Researcher: The target is a DUF736 domain-containing protein from Bradyrhizobium: MATIGNFTVNGNGFVGTVKTLALGTVKTKIVPAERTSDKAPDYRIFAGANIEFGAMWKKKSQDTGREYHSVKLDDPSFPAPIYATLVEVDGEEGHSLIWSRPSRD

The starting nanobody, numbered sequentially, is: QVQLQESGGGLVQAGGSLRLSCAASGSISSFDFVGWYRQAPGKQRELVAVINGRGIDYADSVKGRFTISRDNAKNTVYLQMDSLRPEDTAVYYCNADSLTNVDLDYWGQGTQVTVSS

The two are predicted to dock like this:
Amino acid sequence: MATIGNFTVNGNGFVGTVKTLALGTVKTKIVPAERTSDKAPDYRIFAGANIEFGAMWKKKSQDTGREYHSVKLDDPSFPAPIYATLVEVDGEEGHSLIWSRPSRD
Amino acid sequence: QVQLQESGGGLVQAGGSLRLSCAASGSISSFDFVGWYRQAPGKQRELVAVINGRGIDYADSVKGRFTISRDNAKNTVYLQMDSLRPEDTAVYYCNADSLTNVDLDYWGQGTQVTVSS
């Protein structure tokens, strides 16, 4: 599990950074999207002003009923998509983007 | 409109330190990002350090050597540069930016930092 980004609420979306060893630090905005279907993302994710490289969905946990934000980042330069969760930081303003390496037992 | 003015650049020997300042003509607390970029001759401009809300990020090449800070009451952003290397030689630019409003992207004129071996 790793924090790979930090975001602040900005209007109806989020603004912050994504940081990985390969990407470095990338200024990132998460912008509300017009929903066209139940499967369409609720947000689109951009590097800088205009380079889309991800999407985010509001989801509801079947176990707890709580909403969470599921994130997919993908770009032709990535060897595989990056899947993460955007979570509110307890006791602080802001949200963290949390990535986990899948476990193999 | 906000104007940004850098100061504190100069010539320094490797291993030395400099402190850059960026004075803003207006409030910087309302921008999504305030930070520093640099551009060496023949290279693309690169991010050095950025503040976003409470978050701070550094380029890997400067992490542990450089420290960004700001004073919102003085509308000033600082870059403390320690353990300087010849590879840090560049023009350093202050930036205040709002990604959600592309018309709010302001740059200073830059200050030269030269690190001699």

Modeller: All structures and outcomes here are computed predictions, unverified by measurement.

Researcher: Is this binder improved by F33Y, G53T and D57T?

Modeller: It appears not; predicted binding worsens greatly. In the parent, our best design so far, F33 in CDR1 rests on target V15, G16 and K27. In CDR2, G53 grazes target T8, while D57 hydrogen-bonds to target T17 and touches T25. The variant has no reliable placement, and no single change can be blamed.

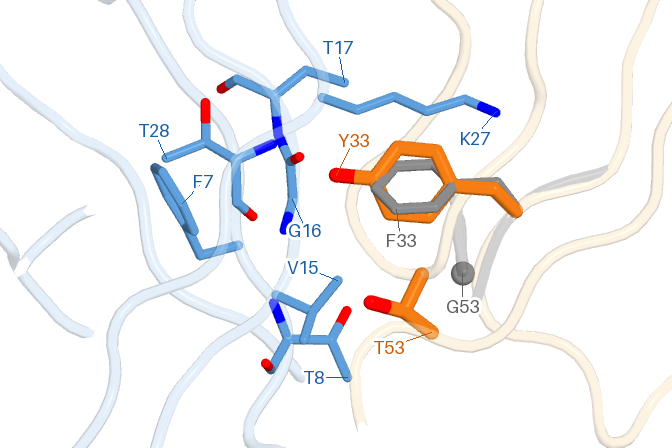
F33Y and G53T are overlaid on the parent's pose near target T8, V15 and K27, with old side chains gray, new ones orange and target residues blue. Here and below, any dashes link polar atoms that lie close in one sampled model; some don't hold up in repeat predictions, and the text doesn't count them.

Researcher: Does the D57A, Y58K variant bind more tightly than the parent?

Modeller: No, much less tightly, by prediction. Alanine cannot keep the side-chain hydrogen bond to target T17. Binder Y58 bonds to target K19 through backbone, which lysine could preserve, though a positive charge there may be unwelcome.

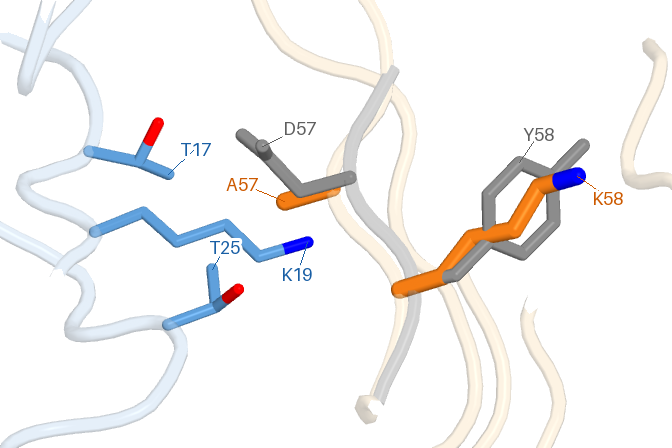
D57A and Y58K are overlaid on the parent's pose near target T17, K19 and T25.

Researcher: True or false: D57E alters binding very little.

Modeller: False; predicted binding deteriorates, and the pose becomes uncertain. Glutamate keeps the charge but reaches farther, suggesting that the bond to target T17 needs aspartate's geometry.

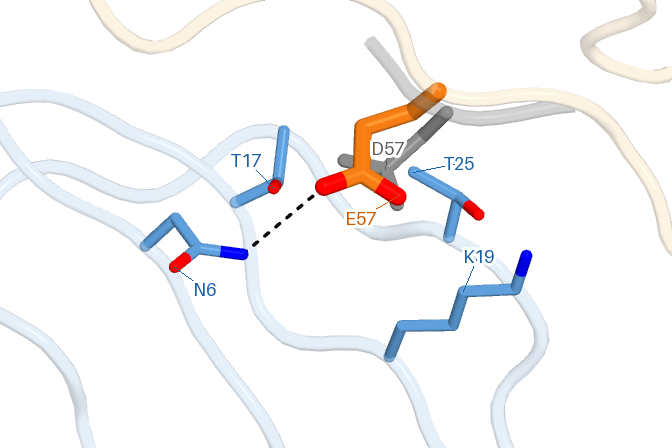
D57E is shown near target T17, K19 and T25.

Researcher: Would the binder bind better or worse after S98T?

Modeller: Worse, the prediction says. This CDR3 serine has no consistent target contact and the variant cannot be placed reliably, so contacts don't explain the loss.

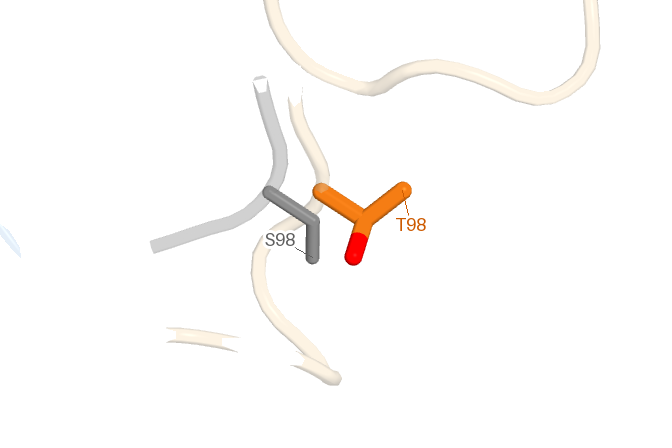
S98T is overlaid on the parent's pose, with no target residue close enough to draw.

Researcher: Is the binder improved by D57K?

Modeller: It appears not; modelled binding worsens. A long, positive side chain probably fits poorly where aspartate bonds to target T17, with target K19 nearby.

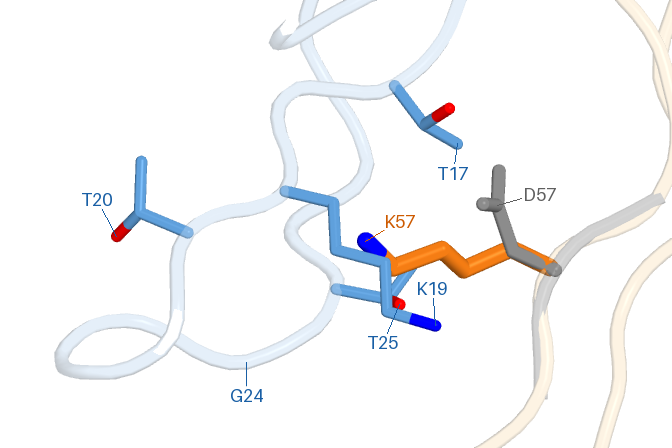
D57K is overlaid on the parent's pose near target T17, K19 and T25.

Researcher: Does the F33V variant bind more tightly than the parent?

Modeller: No, it is expected to bind far less tightly. Valine is hydrophobic but short and branched near the backbone, so it may not span target V15, G16 and K27 as phenylalanine does.

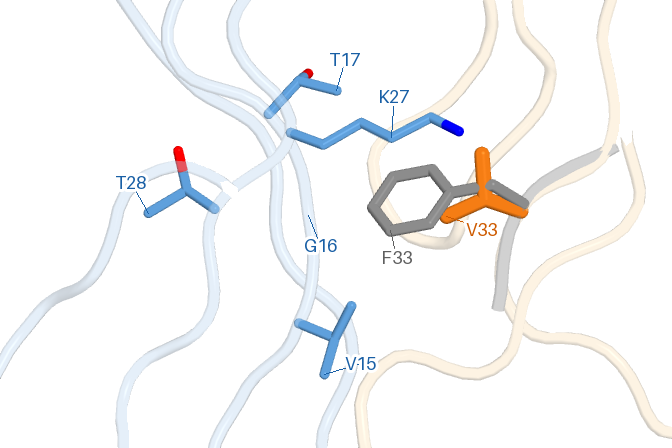
F33V is overlaid on the parent's pose near target V15, G16 and K27.

Researcher: True or false: F33D, R54W and L99E together make little difference.

Modeller: False; computed binding deteriorates. Binder R54 gives up its salt bridge to target E92. Acids also replace two packing residues, F33 and CDR3's L99, which lies against target K27, T28, K29 and G48. Any of these could contribute.

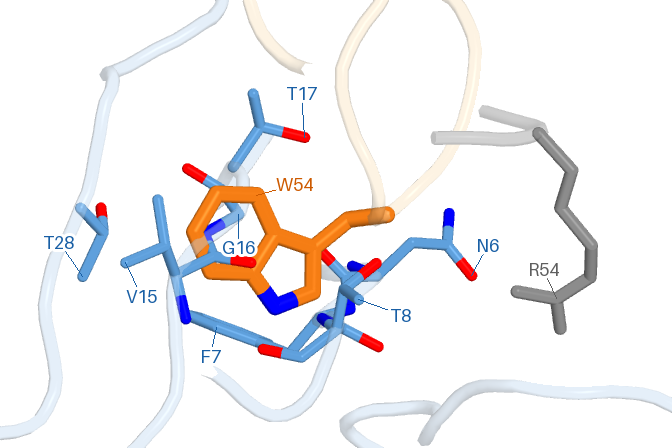
R54W is overlaid on the parent's pose near target N6, F7 and T8.

Researcher: Would binding be better or worse after D32Q, R54Q and T100H?

Modeller: Much worse, as modelled, with no dependable pose. Binder D32 and T100 both hydrogen-bond to target N10 in the parent. Larger replacements may disturb those bonds, while neutral Q54 cannot form the salt bridge to target E92.

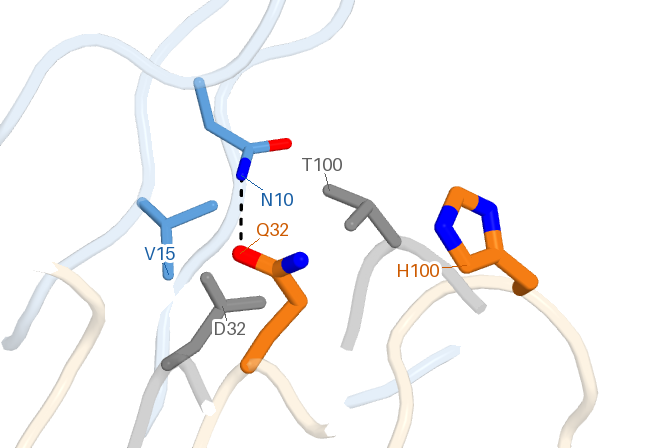
D32Q and T100H are shown near target N10 and V15.

Researcher: Is the binder improved by L99N?

Modeller: It appears not; predicted binding falls sharply. Leucine's backbone hydrogen bond to target K29 could in principle survive, so the likelier cost is its nonpolar packing along target K27 to K29 and G48.

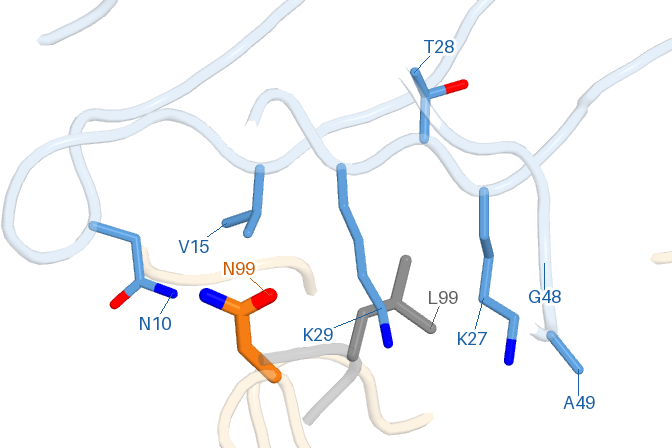
L99N is shown near target K27, T28, K29 and G48.

Researcher: Does the F33Y, N52D, D97R variant bind more tightly?

Modeller: No, far less tightly in the prediction. Binder D97 in CDR3 forms a salt bridge with target K27, which arginine would probably repel. But the added hydroxyl at binder position 33 could also matter, as could a charge at 52, which skims the target around T8 and V15.

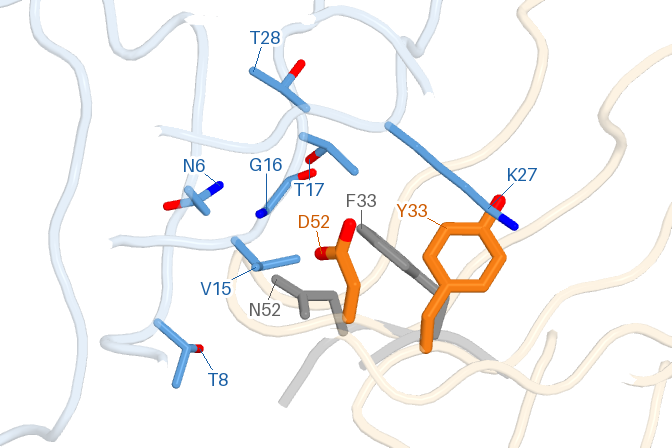
F33Y and N52D are overlaid on the parent's pose near target T8, V15 and K27.

Researcher: True or false: L99D alters binding very little.

Modeller: False; modelled binding deteriorates greatly. Although target K27 and K29 are positive, aspartate fares badly, as asparagine does. Lysines also have hydrocarbon stems, which plausibly suit leucine.

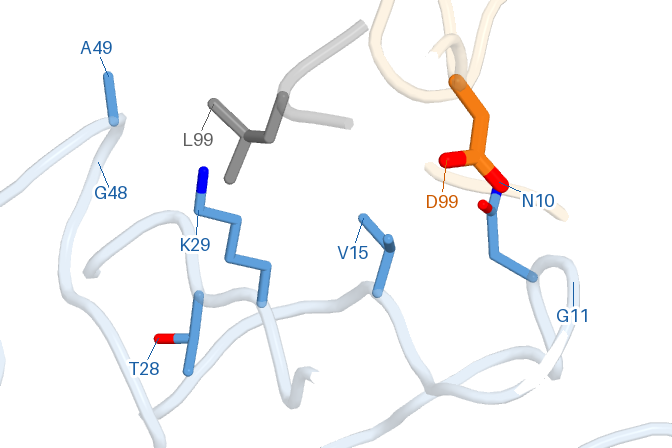
L99D is overlaid on the parent's pose near target T28, K29 and G48.

Researcher: Would binding be better or worse after G53S, R54I and D57Q?

Modeller: Far worse, by prediction, so the starting design remains the parent. These CDR2 changes add bulk near target T8, remove the charge paired with target E92 and alter target T17's partner. Their effects cannot be separated.

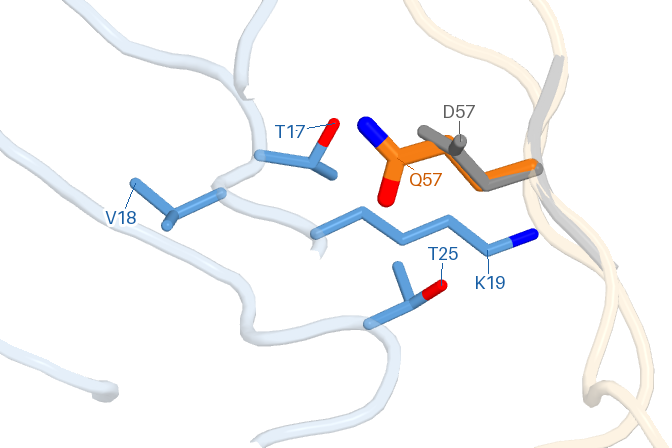
D57Q is overlaid on the parent's pose near target T17, K19 and T25.

Researcher: Is the binder improved by D32N?

Modeller: It appears so; predicted binding improves, and this becomes the parent. The similarly sized, neutral amide in CDR1 keeps the hydrogen bond to target N10 and contact with V15. Elsewhere, binder R54 settles against target N6, F7 and T8, while binder T100 leaves target N10. The local contacts alone don't explain the gain.

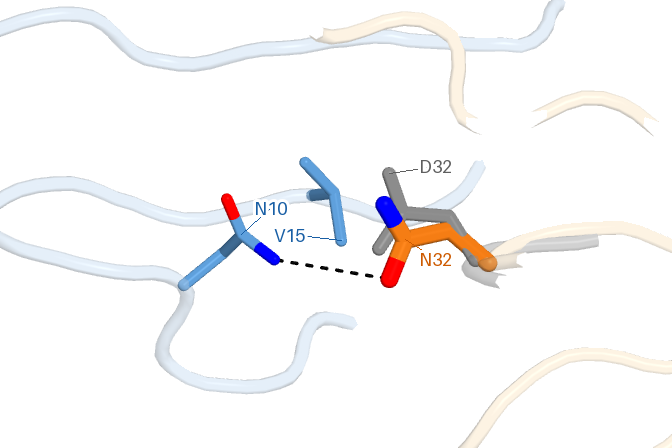
D32N is shown near target N10 and V15.

Researcher: Does adding F33L and N52T make it bind more tightly?

Modeller: Yes, more tightly as modelled, and both carry forward. The pose shifts. Where F33 meets target G16 and K27 in the parent, L33 meets V15, K27 and K29. Binder N52 only brushes the target, whereas T52 lies against target V15 and G16 and makes a backbone hydrogen bond to T8.

Binder L47 and V50 also gain contact with target K27, which loses its hydrogen bond to binder Y37. Leucine may offer the reach valine lacks, but neither change can take the credit alone.

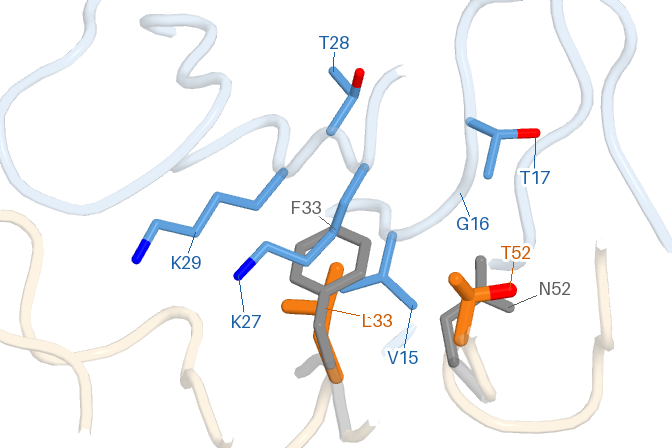
F33L and N52T are shown near target V15, K27 and K29, with the old binder overlaid on the new pose.

Researcher: True or false: L104Y makes little difference to this parent.

Modeller: False; computed binding deteriorates greatly. This CDR3 leucine only grazes target A49, and tyrosine only grazes A49 and K29. However, binder L47 loses target K27, binder T52 its bond to target T8, and binder L99 its contact with target G13. The larger ring may act indirectly by unsettling the interface.

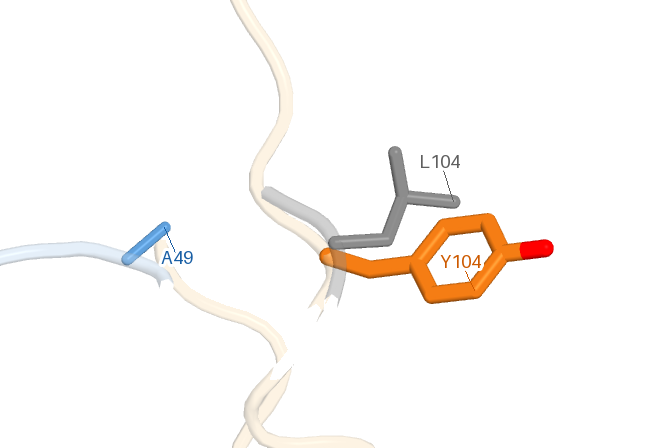
L104Y is shown near target A49.

Researcher: Would binding be better or worse after D57Q alone?

Modeller: Much worse, the prediction says, so the parent stays. Its D57 now both hydrogen-bonds to target T17 and forms a salt bridge with target K19. Glutamine is longer and uncharged, probably compromising both, and the variant has no trustworthy pose.

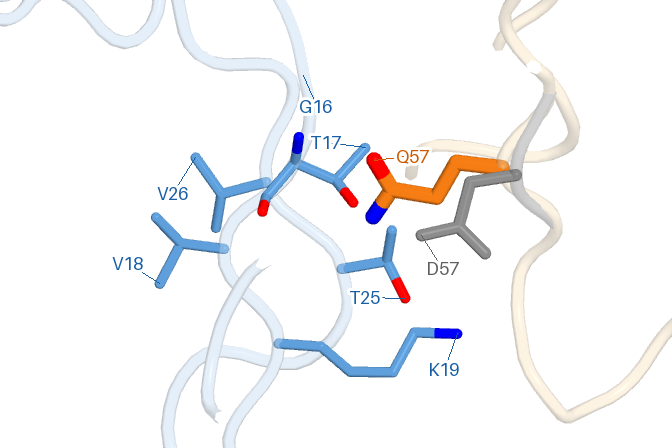
D57Q is overlaid on the parent's pose near target T17, K19 and T25.

Researcher: Is the binder improved by N32D, S98T and T100S?

Modeller: It appears so; predicted binding improves, and all three are kept. The restored D32 touches target N10 without asparagine's hydrogen bond. Binder T98 keeps the backbone bond to target K29 that S98 makes in this parent, and neither residue at 100 has a lasting contact. Binder Y37, L47 and R54 gain packing against target K27, V26 and T8 respectively, while binder T52 loses its bond to T8.

No contact clearly explains the gain. Since S98T hurts the starting design and D32N helps it, their effects may depend on context.

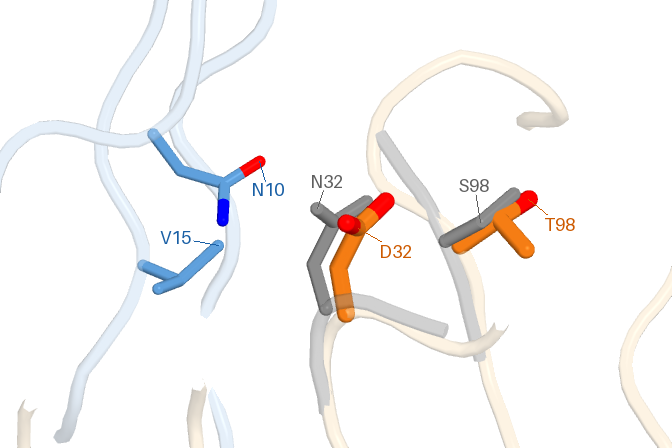
N32D and S98T are shown with target N10 and V15.

Researcher: Which design is best overall?

Modeller: The one carrying F33L, N52T, S98T and T100S, with a confidently modelled interface and far better predicted binding than the start: QVQLQESGGGLVQAGGSLRLSCAASGSISSFDLVGWYRQAPGKQRELVAVITGRGIDYADSVKGRFTISRDNAKNTVYLQMDSLRPEDTAVYYCNADTLSNVDLDYWGQGTQVTVSS

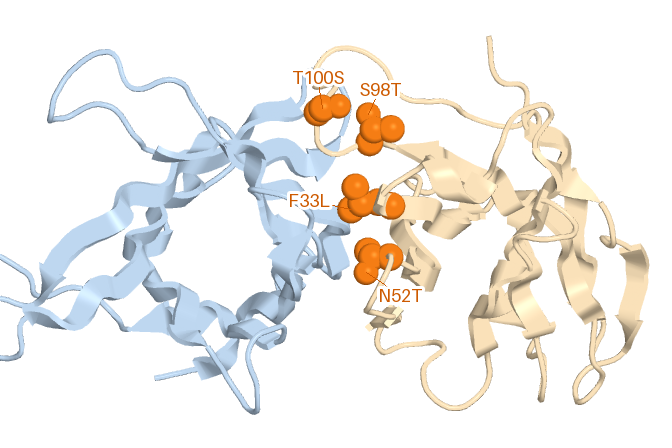
The whole complex shows the target in pale blue and the binder in pale orange, with side chains that differ from the start as orange spheres.

Researcher: What does this target want from a binder?

Modeller: The predictions favor acids facing the lysines on its strands: binder D57 and D60 at target K19, and binder D97 at target K27 and K29. At binder position 57, which also bonds to target T17, aspartate beats glutamate, glutamine and lysine.

They also favor nonpolar packing: binder L33, Y37, L47 and V50 around target K27, binder T52 against target V15, and binder L99, now against target G13 and V31. CDR3 adds backbone hydrogen bonds to target K29 and N50.

On the binder, they disfavor valine at 33, small polar or acidic residues at 99, tyrosine at 104 and every tested replacement of D57.